Fitting a minibinder to a DUF86 domain-containing protein

How do you grip a surface on which greasy side chains lie among charges of both signs? This site on a DUF86 domain-containing protein from Acidobacteriota poses that problem. A partner that covers its nonpolar groups also displaces water from their polar neighbours, which then need something else to bond with.

The target sequence is: MKKPNDVDRLHHILDAIAKLEKYLKDFDFQKFQSDELTIDAVVRNVEIIGEAITCLDRGLKAKYPKIEWQFATAMRNRLIHGYFDVDAKIVWNTTQNDLPRLKAEVKEILEDLS

The starting binder, an 86-residue minibinder, is: MLSKREEIEALLRGLVEAAERVAKEKGADVSAVLSAYRSFLSSGDDENAFANALFEFKIFFRRQPDEEAIFYFRETVAQLNRIEAQ

A model of the two together, with the target as the first chain:
Amino acid sequence: MKKPNDVDRLHHILDAIAKLEKYLKDFDFQKFQSDELTIDAVVRNVEIIGEAITCLDRGLKAKYPKIEWQFATAMRNRLIHGYFDVDAKIVWNTTQNDLPRLKAEVKEILEDLS
Amino acid sequence: MLSKREEIEALLRGLVEAAERVAKEKGADVSAVLSAYRSFLSSGDDENAFANALFEFKIFFRRQPDEEAIFYFRETVAQLNRIEAQ
Repeated sequence: MKKPNDVDRLHHILDAIAKLEKYLKDFDFQKFQSDELTIDAVVRNVEIIGEAITCLDRGLKAKYPKIEWQFATAMRNRLIHGYFDVDAKIVWNTTQNDLPRLKAEVKEILEDLS
Repeated sequence: MLSKREEIEALLRGLVEAAERVAKEKGADVSAVLSAYRSFLSSGDDENAFANALFEFKIFFRRQPDEEAIFYFRETVAQLNRIEAQ
């Protein structure tokens, strides 16, 4: 209760994804790569997602082996160490191709836990 | 049988072979993938080196879209995750 449990962390992931969906509404890559403020906001939320995944219980993650858990943590580590030099195309592709799948996967975990 | 480390290395070697095959077919550069793989081999059980290697494989296969290679990558990650659970 004083620290996030796995359910709290899963909701933090969903909240961060929802923010990204809102920020990127009506964006394409050309608009994204030229919009420094939006890139910073997206990077921040991708970092939040990666941190939440890192903190999830290993036993929980073991129950869902098809989820690419390492991609989120590797992305976070790169963003922390040099997010100003991060390839905007990689960030964009993460938001368009990886996060929708992660959203569905996290919702499934939450349904299983309830 | 194989140790946990040996199983992980065998699975990553399979990914290297898949990346090299795709690179030949599409004229792609595997140097980042190979560098990350070698860094993992020279490290102990460094979780950051492992995650970085998987990241480089994923980016490589995404840039050279191949349905069979992407499927193989995802199945390999699932196997790696099961080994981690042991």

The binder presents its third and fourth helices to the target. Each trial makes one or two swaps in the template, meaning the best design so far. All structures and binding changes here are predicted by computation, and none has been measured.

How does swapping asparagine 48 to aspartate alter the way the binder recognises the target?

Prediction: Recognition improves. On the third helix, binder Asn48 hydrogen bonds to target Asn77, and Asp48 keeps that bond. The side chains are nearly the same shape, but a charged carboxylate can be a stronger acceptor, which may explain the gain. Elsewhere, binder Lys58 no longer sits near the like charge of target Arg101. Asp48 joins the template.

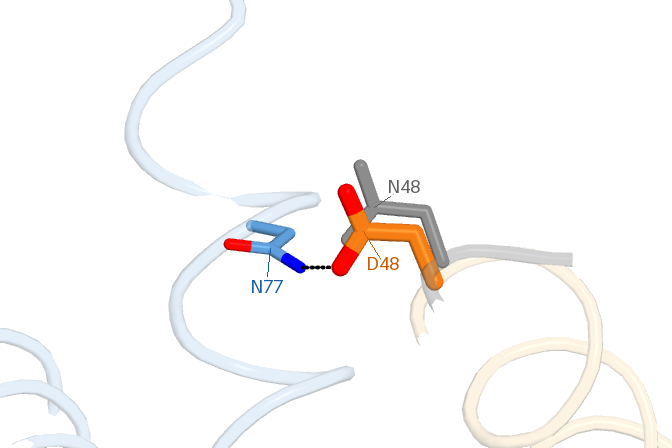
Asparagine 48 to aspartate beside target Asn77, with the old side chain gray, the new one orange and the target's residues blue. Dashes in these pictures mark polar contacts in a single prediction; the text goes by what most predictions agree on, which may be fewer bonds.

Would swapping glutamate 84 to alanine leave the binder holding the target any differently from the template?

Prediction: No, essentially no differently. Binder Glu84, on the fourth helix, forms a salt bridge with target Arg58, whereas alanine makes no lasting contact. Binder Lys58 also returns to the vicinity of target Arg101. The bridge seems to be worth little, as is common when water can satisfy both charges. The template keeps Glu84.

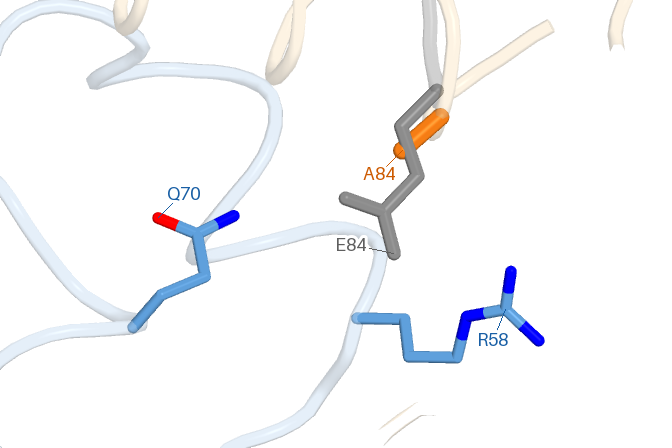
Glutamate 84 to alanine, with target Arg58 and Gln70.

Which word describes binding after swapping alanine 78 to threonine, stronger or weaker?

Prediction: Stronger. In the template, Ala78 on the fourth helix rests against target Lys66, while threonine reaches both Pro65 and Lys66 in that target loop. Its slightly larger, branched side chain probably fills the space more snugly. Thr78 is carried forward.

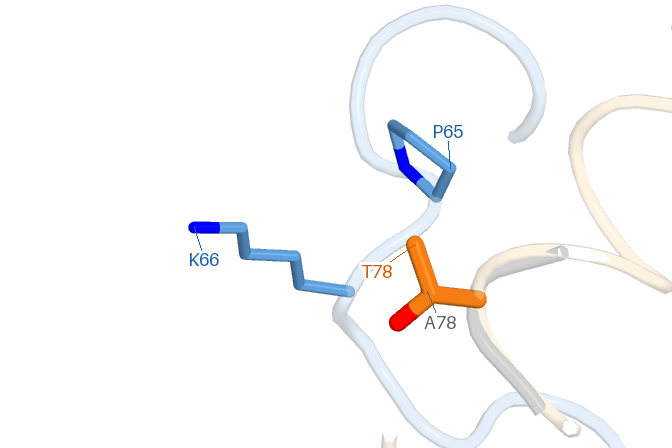
Alanine 78 to threonine, with target Pro65 and Lys66.

Will swapping arginine 62 to threonine and arginine 74 to lysine let the binder engage the target more strongly?

Prediction: No, far less strongly. Binder Arg62, on the third helix, pairs with target Asp98, and binder Arg74, on the fourth, pairs with target Glu68. Both salt bridges vanish: threonine is short and neutral, and lysine keeps only an unfavorable closeness to target Arg101. Binder Glu47 also loses its bridge to target Arg58, and binder Ala51 its contact with target Gln70. Losing these charge pairs plausibly does the damage, though the blame cannot be divided between the swaps. Neither is kept.

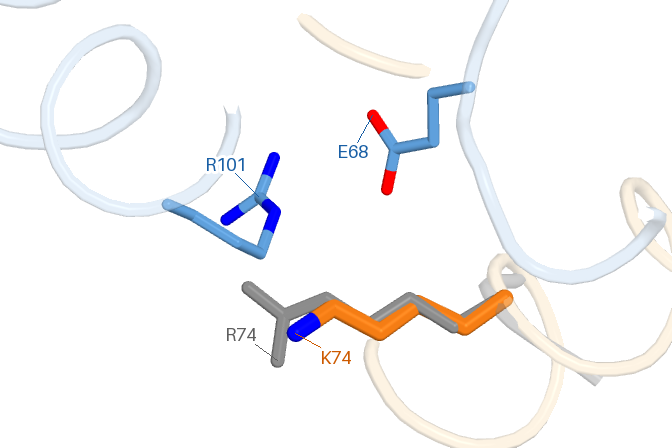
Arginine 74 to lysine, with target Glu68 and Arg101.

How does swapping asparagine 52 to aspartate affect recognition of the target?

Prediction: Recognition is about the same. The hydrogen bond from binder Asn52, on the third helix, to target Arg78 becomes a salt bridge. That arginine already pairs with binder Glu56, so a second acid may add too little to outweigh the cost of shedding its water. The template retains Asn52.

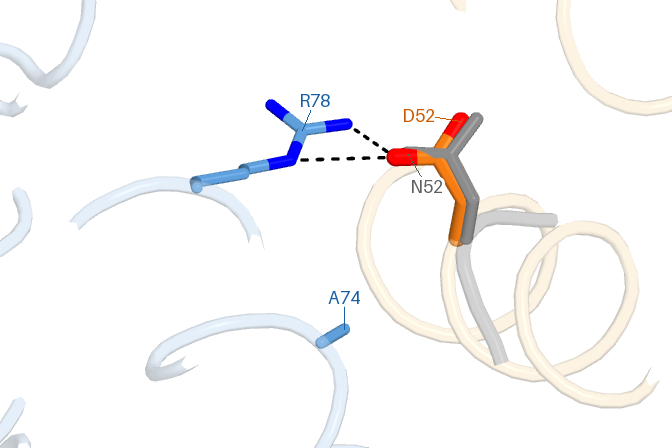
Asparagine 52 to aspartate, with target Ala74 and Arg78.

Would the binder hold the target any differently after swapping glutamate 56 to aspartate?

Prediction: Yes, much more weakly. This third-helix residue still bridges to target Arg78, but with a side chain one carbon shorter. Binder Asn52 loses its hydrogen bond to that arginine, and binder Glu47 and Arg74 lose their bridges to target Arg58 and Glu68. Target Arg58 gains a backbone hydrogen bond with binder Glu84, but also a like-charged neighbour in binder Lys4. Perhaps keeping the bridge with a shorter reach pulls the wider interface out of register. Glu56 stays.

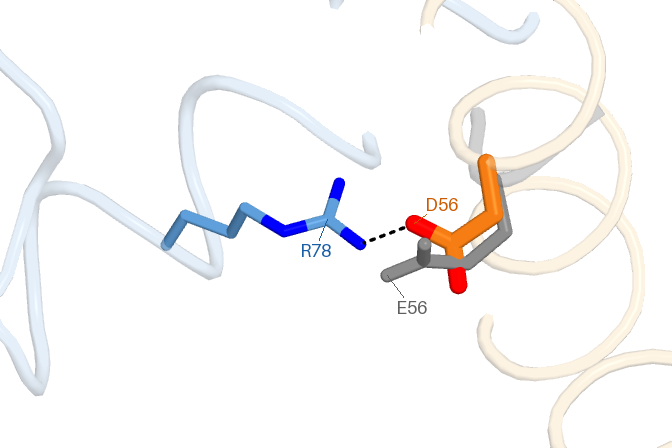
Glutamate 56 to aspartate, with target Arg78.

Is binding stronger or weaker after swapping isoleucine 59 to asparagine and arginine 62 to glycine?

Prediction: Much weaker. On the third helix, binder Ile59 lies against target Ile90, which the polar asparagine only grazes. Glycine gives up the salt bridge to target Asp98 and tends to loosen helices. Binder Phe50 and Ala51 also come away from target Gln70. Either swap could be responsible, and both are dropped.

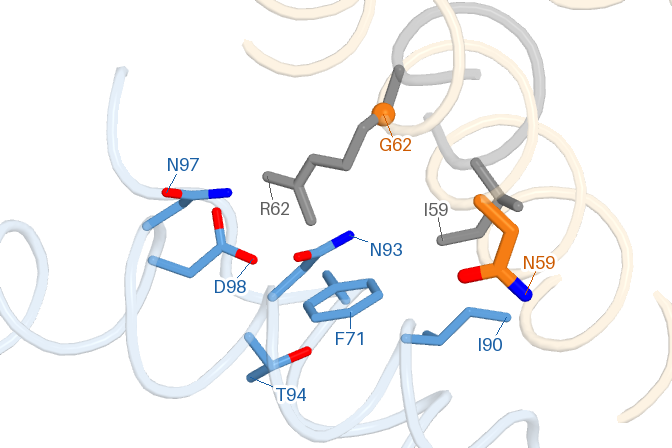
Arginine 62 to glycine and isoleucine 59 to asparagine, with target residues including Phe71, Ile90 and Asp98.

Will swapping phenylalanine 55 to asparagine and phenylalanine 73 to serine give the binder a firmer grip?

Prediction: No, a far weaker one. Binder Phe55, on the third helix, nestles among target Phe71, Ala74, Met75 and Arg78, while binder Phe73, on the fourth, just brushes target Glu68. The variant cannot be placed reliably on the target, so its contacts are unknown. Taking a ring out of a largely nonpolar patch is the likelier cause, but losing Phe73 could also unsettle the binder's own fold. The template is unchanged.

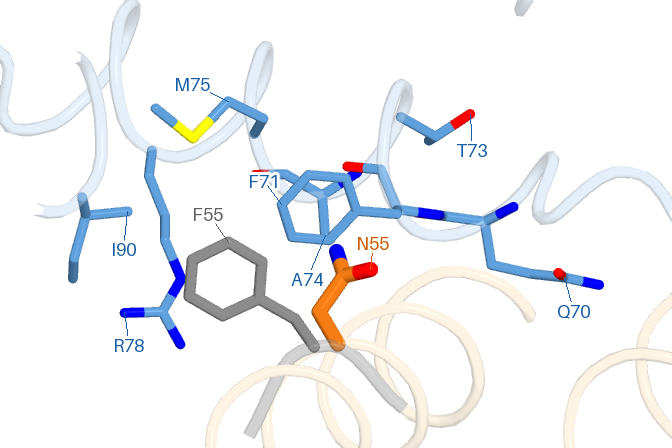
Phenylalanine 55 to asparagine, laid onto the template's pose, with target residues including Phe71, Ala74, Met75 and Arg78.

What happens to recognition on swapping glutamate 56 to aspartate and threonine 78 to phenylalanine?

Prediction: Recognition worsens greatly. Binder Asp56 still pairs with target Arg78, and binder Phe78 touches target Pro65 and Lys66 as threonine does. The losses lie elsewhere: binder Glu47 parts from target Arg58, and binder Phe50 and Ala51 from target Gln70. Since Asp56 alone brings a large predicted loss, this trial says little about Phe78. Neither swap is kept.

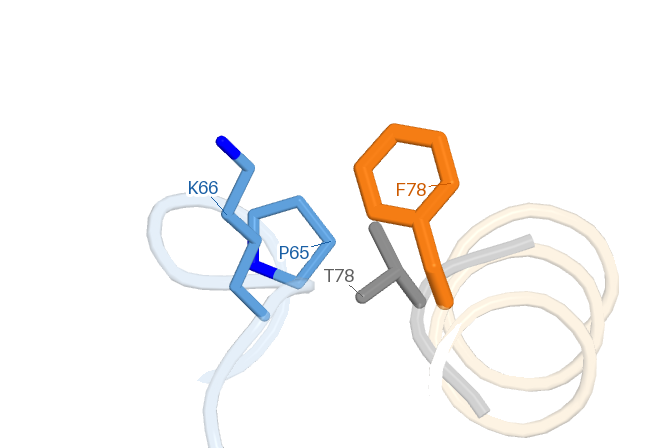
Threonine 78 to phenylalanine, with target Pro65 and Lys66.

Would swapping alanine 32 to lysine and proline 65 to glutamine make the binder bind any differently from the template?

Prediction: Yes, more strongly. Neither binder Ala32, on the second helix, nor binder Pro65, in a loop, has a lasting target contact. Gln65 makes none either, and Lys32 brings a like charge near target Arg78. Binder Arg74 does gain packing against target Glu68, but the contacts do not clearly explain the result, and neither swap can be credited alone. Both enter the template.

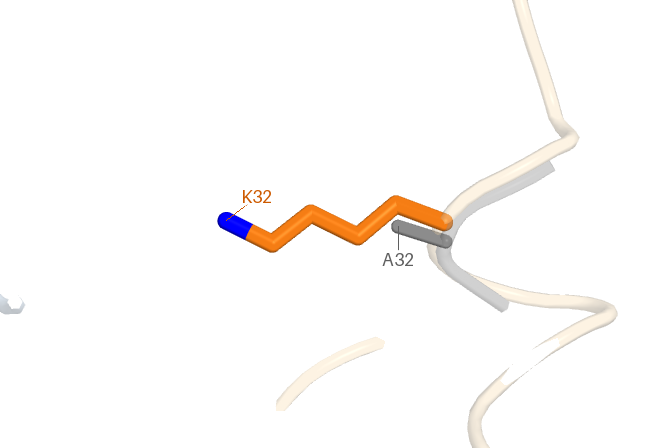
Alanine 32 to lysine, with no target residue close enough to draw.

Stronger or weaker: which suits binding after swapping phenylalanine 50 to leucine?

Prediction: Neither; about equal. Binder Phe50, on the third helix, leans on target Gln70, and the smaller leucine lets that contact go. A ring against this polar side chain apparently contributes little. The template keeps Phe50.

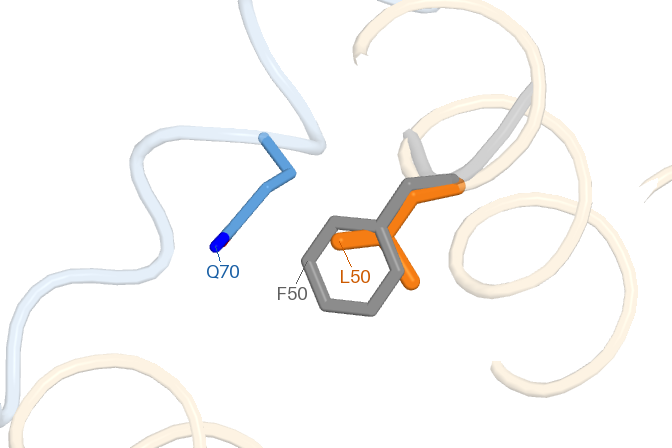
Phenylalanine 50 to leucine, with target Gln70.

Will swapping phenylalanine 55 to serine and arginine 63 to lysine let the binder engage the target more strongly?

Prediction: No, far less strongly. Binder Ser55 hydrogen bonds to target Arg78 but gives up the ring's packing against it and against target Phe71, Ala74 and Met75. Further along the third helix, binder Arg63 only skims target Asp87 and Ile90, and lysine holds neither. Nearby, binder Asp48 trades its hydrogen bond to target Asn77 for packing, binder Asn52 loses its bond to target Arg78, and binder Ala51 shifts from target Gln70 to Thr73 and Ala74. The missing ring is the probable cause, although it is not tested alone. Both swaps are dropped.

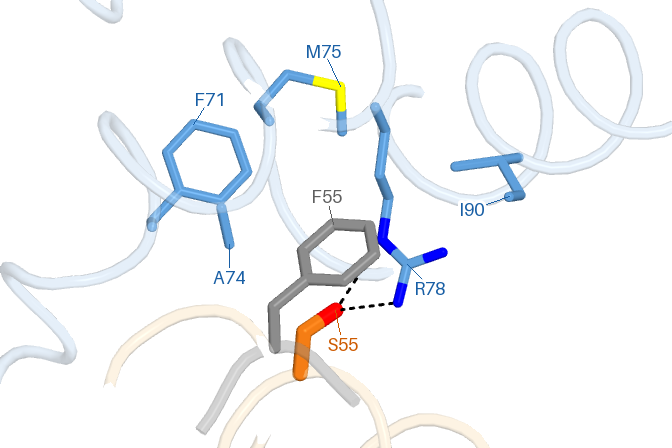
Phenylalanine 55 to serine, with target Phe71, Ala74, Met75, Arg78 and Ile90.

How does swapping aspartate 48 to tyrosine alter recognition?

Prediction: Recognition worsens. Binder Tyr48 rests against target Asn77 without the hydrogen bond that both aspartate and asparagine make. This suggests that the target's amide is better served by a short, well-placed polar group than by a broad ring. Asp48 stays.

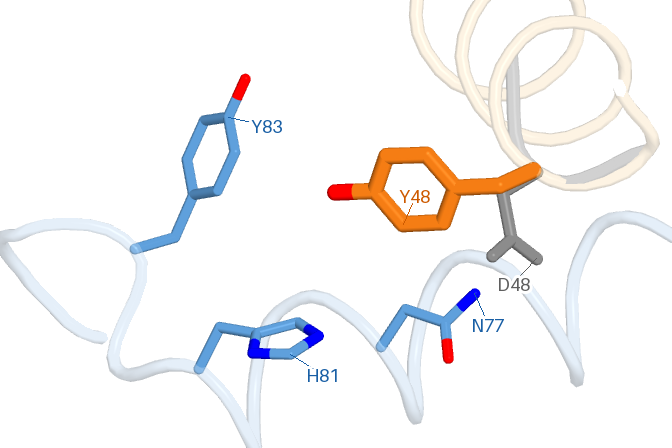
Aspartate 48 to tyrosine, with target Asn77, His81 and Tyr83.

Would swapping valine 77 to phenylalanine leave the binder holding the target any differently?

Prediction: Yes, much more weakly. Binder Val77, on the fourth helix, sits against target Glu68, and phenylalanine reaches target Gln70 as well. Binder Lys58 gains packing against target Glu68, and binder Lys32 is no longer near target Arg78. These changes look harmless or helpful, so they do not explain the loss. The ring may simply be too bulky here. The template retains Val77.

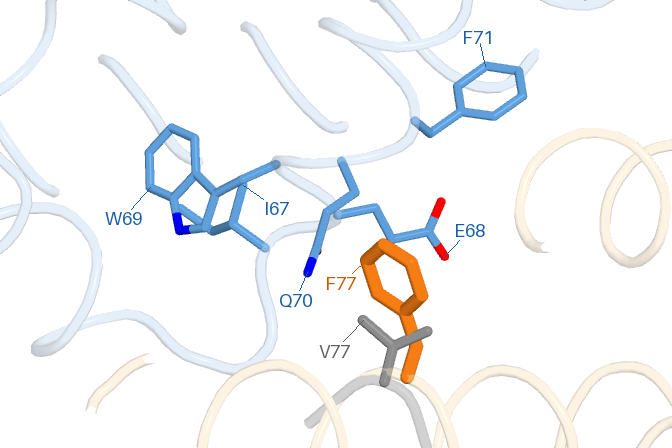
Valine 77 to phenylalanine, with target Ile67, Glu68, Trp69, Gln70 and Phe71.

After swapping glutamate 47 to aspartate and leucine 54 to aspartate, is binding stronger or weaker?

Prediction: Much weaker. On the third helix, binder Glu47 bridges to target Arg58 and binder Leu54 lies against target Gln70. No dependable arrangement of the complex emerges for the variant. Placing a charge where leucine packs could be costly, as could shortening the acid, and the trial does not separate the two. Neither is kept.

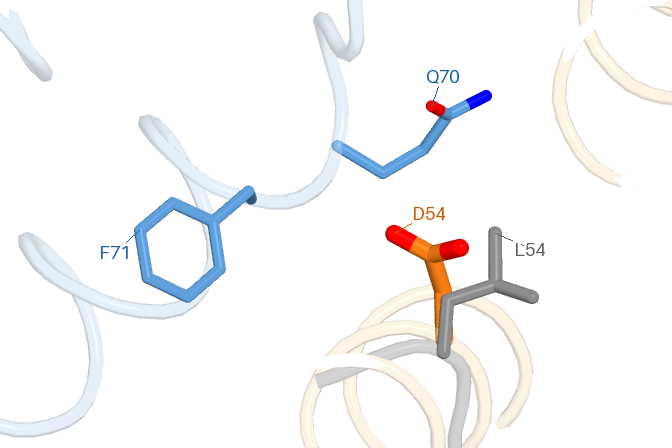
Leucine 54 to aspartate, laid onto the template's pose, with target Gln70 and Phe71.

Will swapping phenylalanine 73 to tyrosine let the binder engage the target more strongly?

Prediction: No, about as strongly. Either ring at this fourth-helix position only brushes target Glu68, and the added hydroxyl finds no steady partner on the target. Phe73 stays.

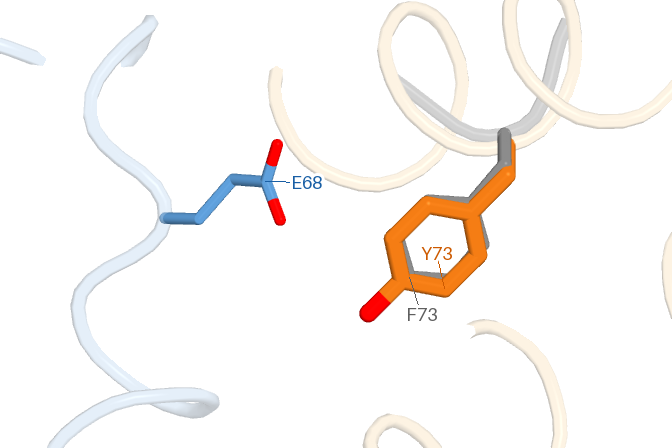
Phenylalanine 73 to tyrosine, with target Glu68.

The best design overall carries alanine 32 to lysine, asparagine 48 to aspartate, proline 65 to glutamine and alanine 78 to threonine. It is predicted to bind far better than the starting design, and its interface is modelled with confidence.

Its sequence is: MLSKREEIEALLRGLVEAAERVAKEKGADVSKVLSAYRSFLSSGDDEDAFANALFEFKIFFRRQQDEEAIFYFRETVTQLNRIEAQ

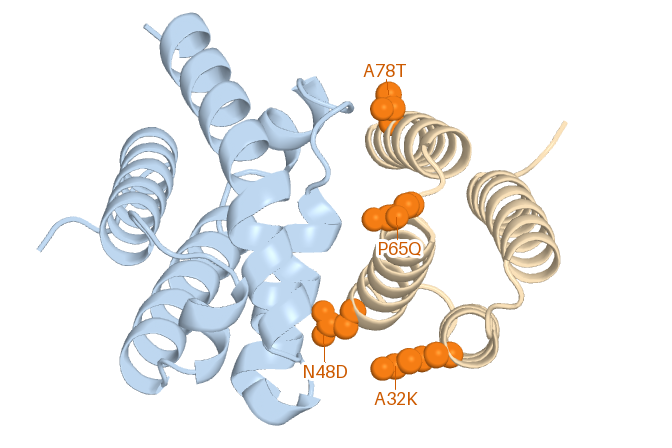
The whole final complex, with the target pale blue, the binder pale orange and the side chains that differ from the start as orange spheres.

What, then, does this target want? The predictions favor a nonpolar centre on the binder's third helix: Phe55 against target Phe71, Ala74 and Met75, flanked by binder Leu54 and Ile59. They also favor arginines at binder positions 62 and 74, facing target Asp98 and Glu68. All these preferences are inferred from paired swaps. Single swaps give firmer support to aspartate at 48 for target Asn77, the full reach of glutamate at 56 for target Arg78, compact valine at 77, and threonine at 78 against target Pro65 and Lys66. Binder Lys32 and Gln65 are favored as a pair, for unclear reasons, while binder Lys58 and Asn81 make polar contacts that remain untested.

The swaps tried at binder positions 50, 52, 73 and 84 make little computed difference. The predictions argue against small polar or charged residues in the nonpolar centre, a shorter acid at 56, and large rings at 48 or 77, even when those rings appear to add packing.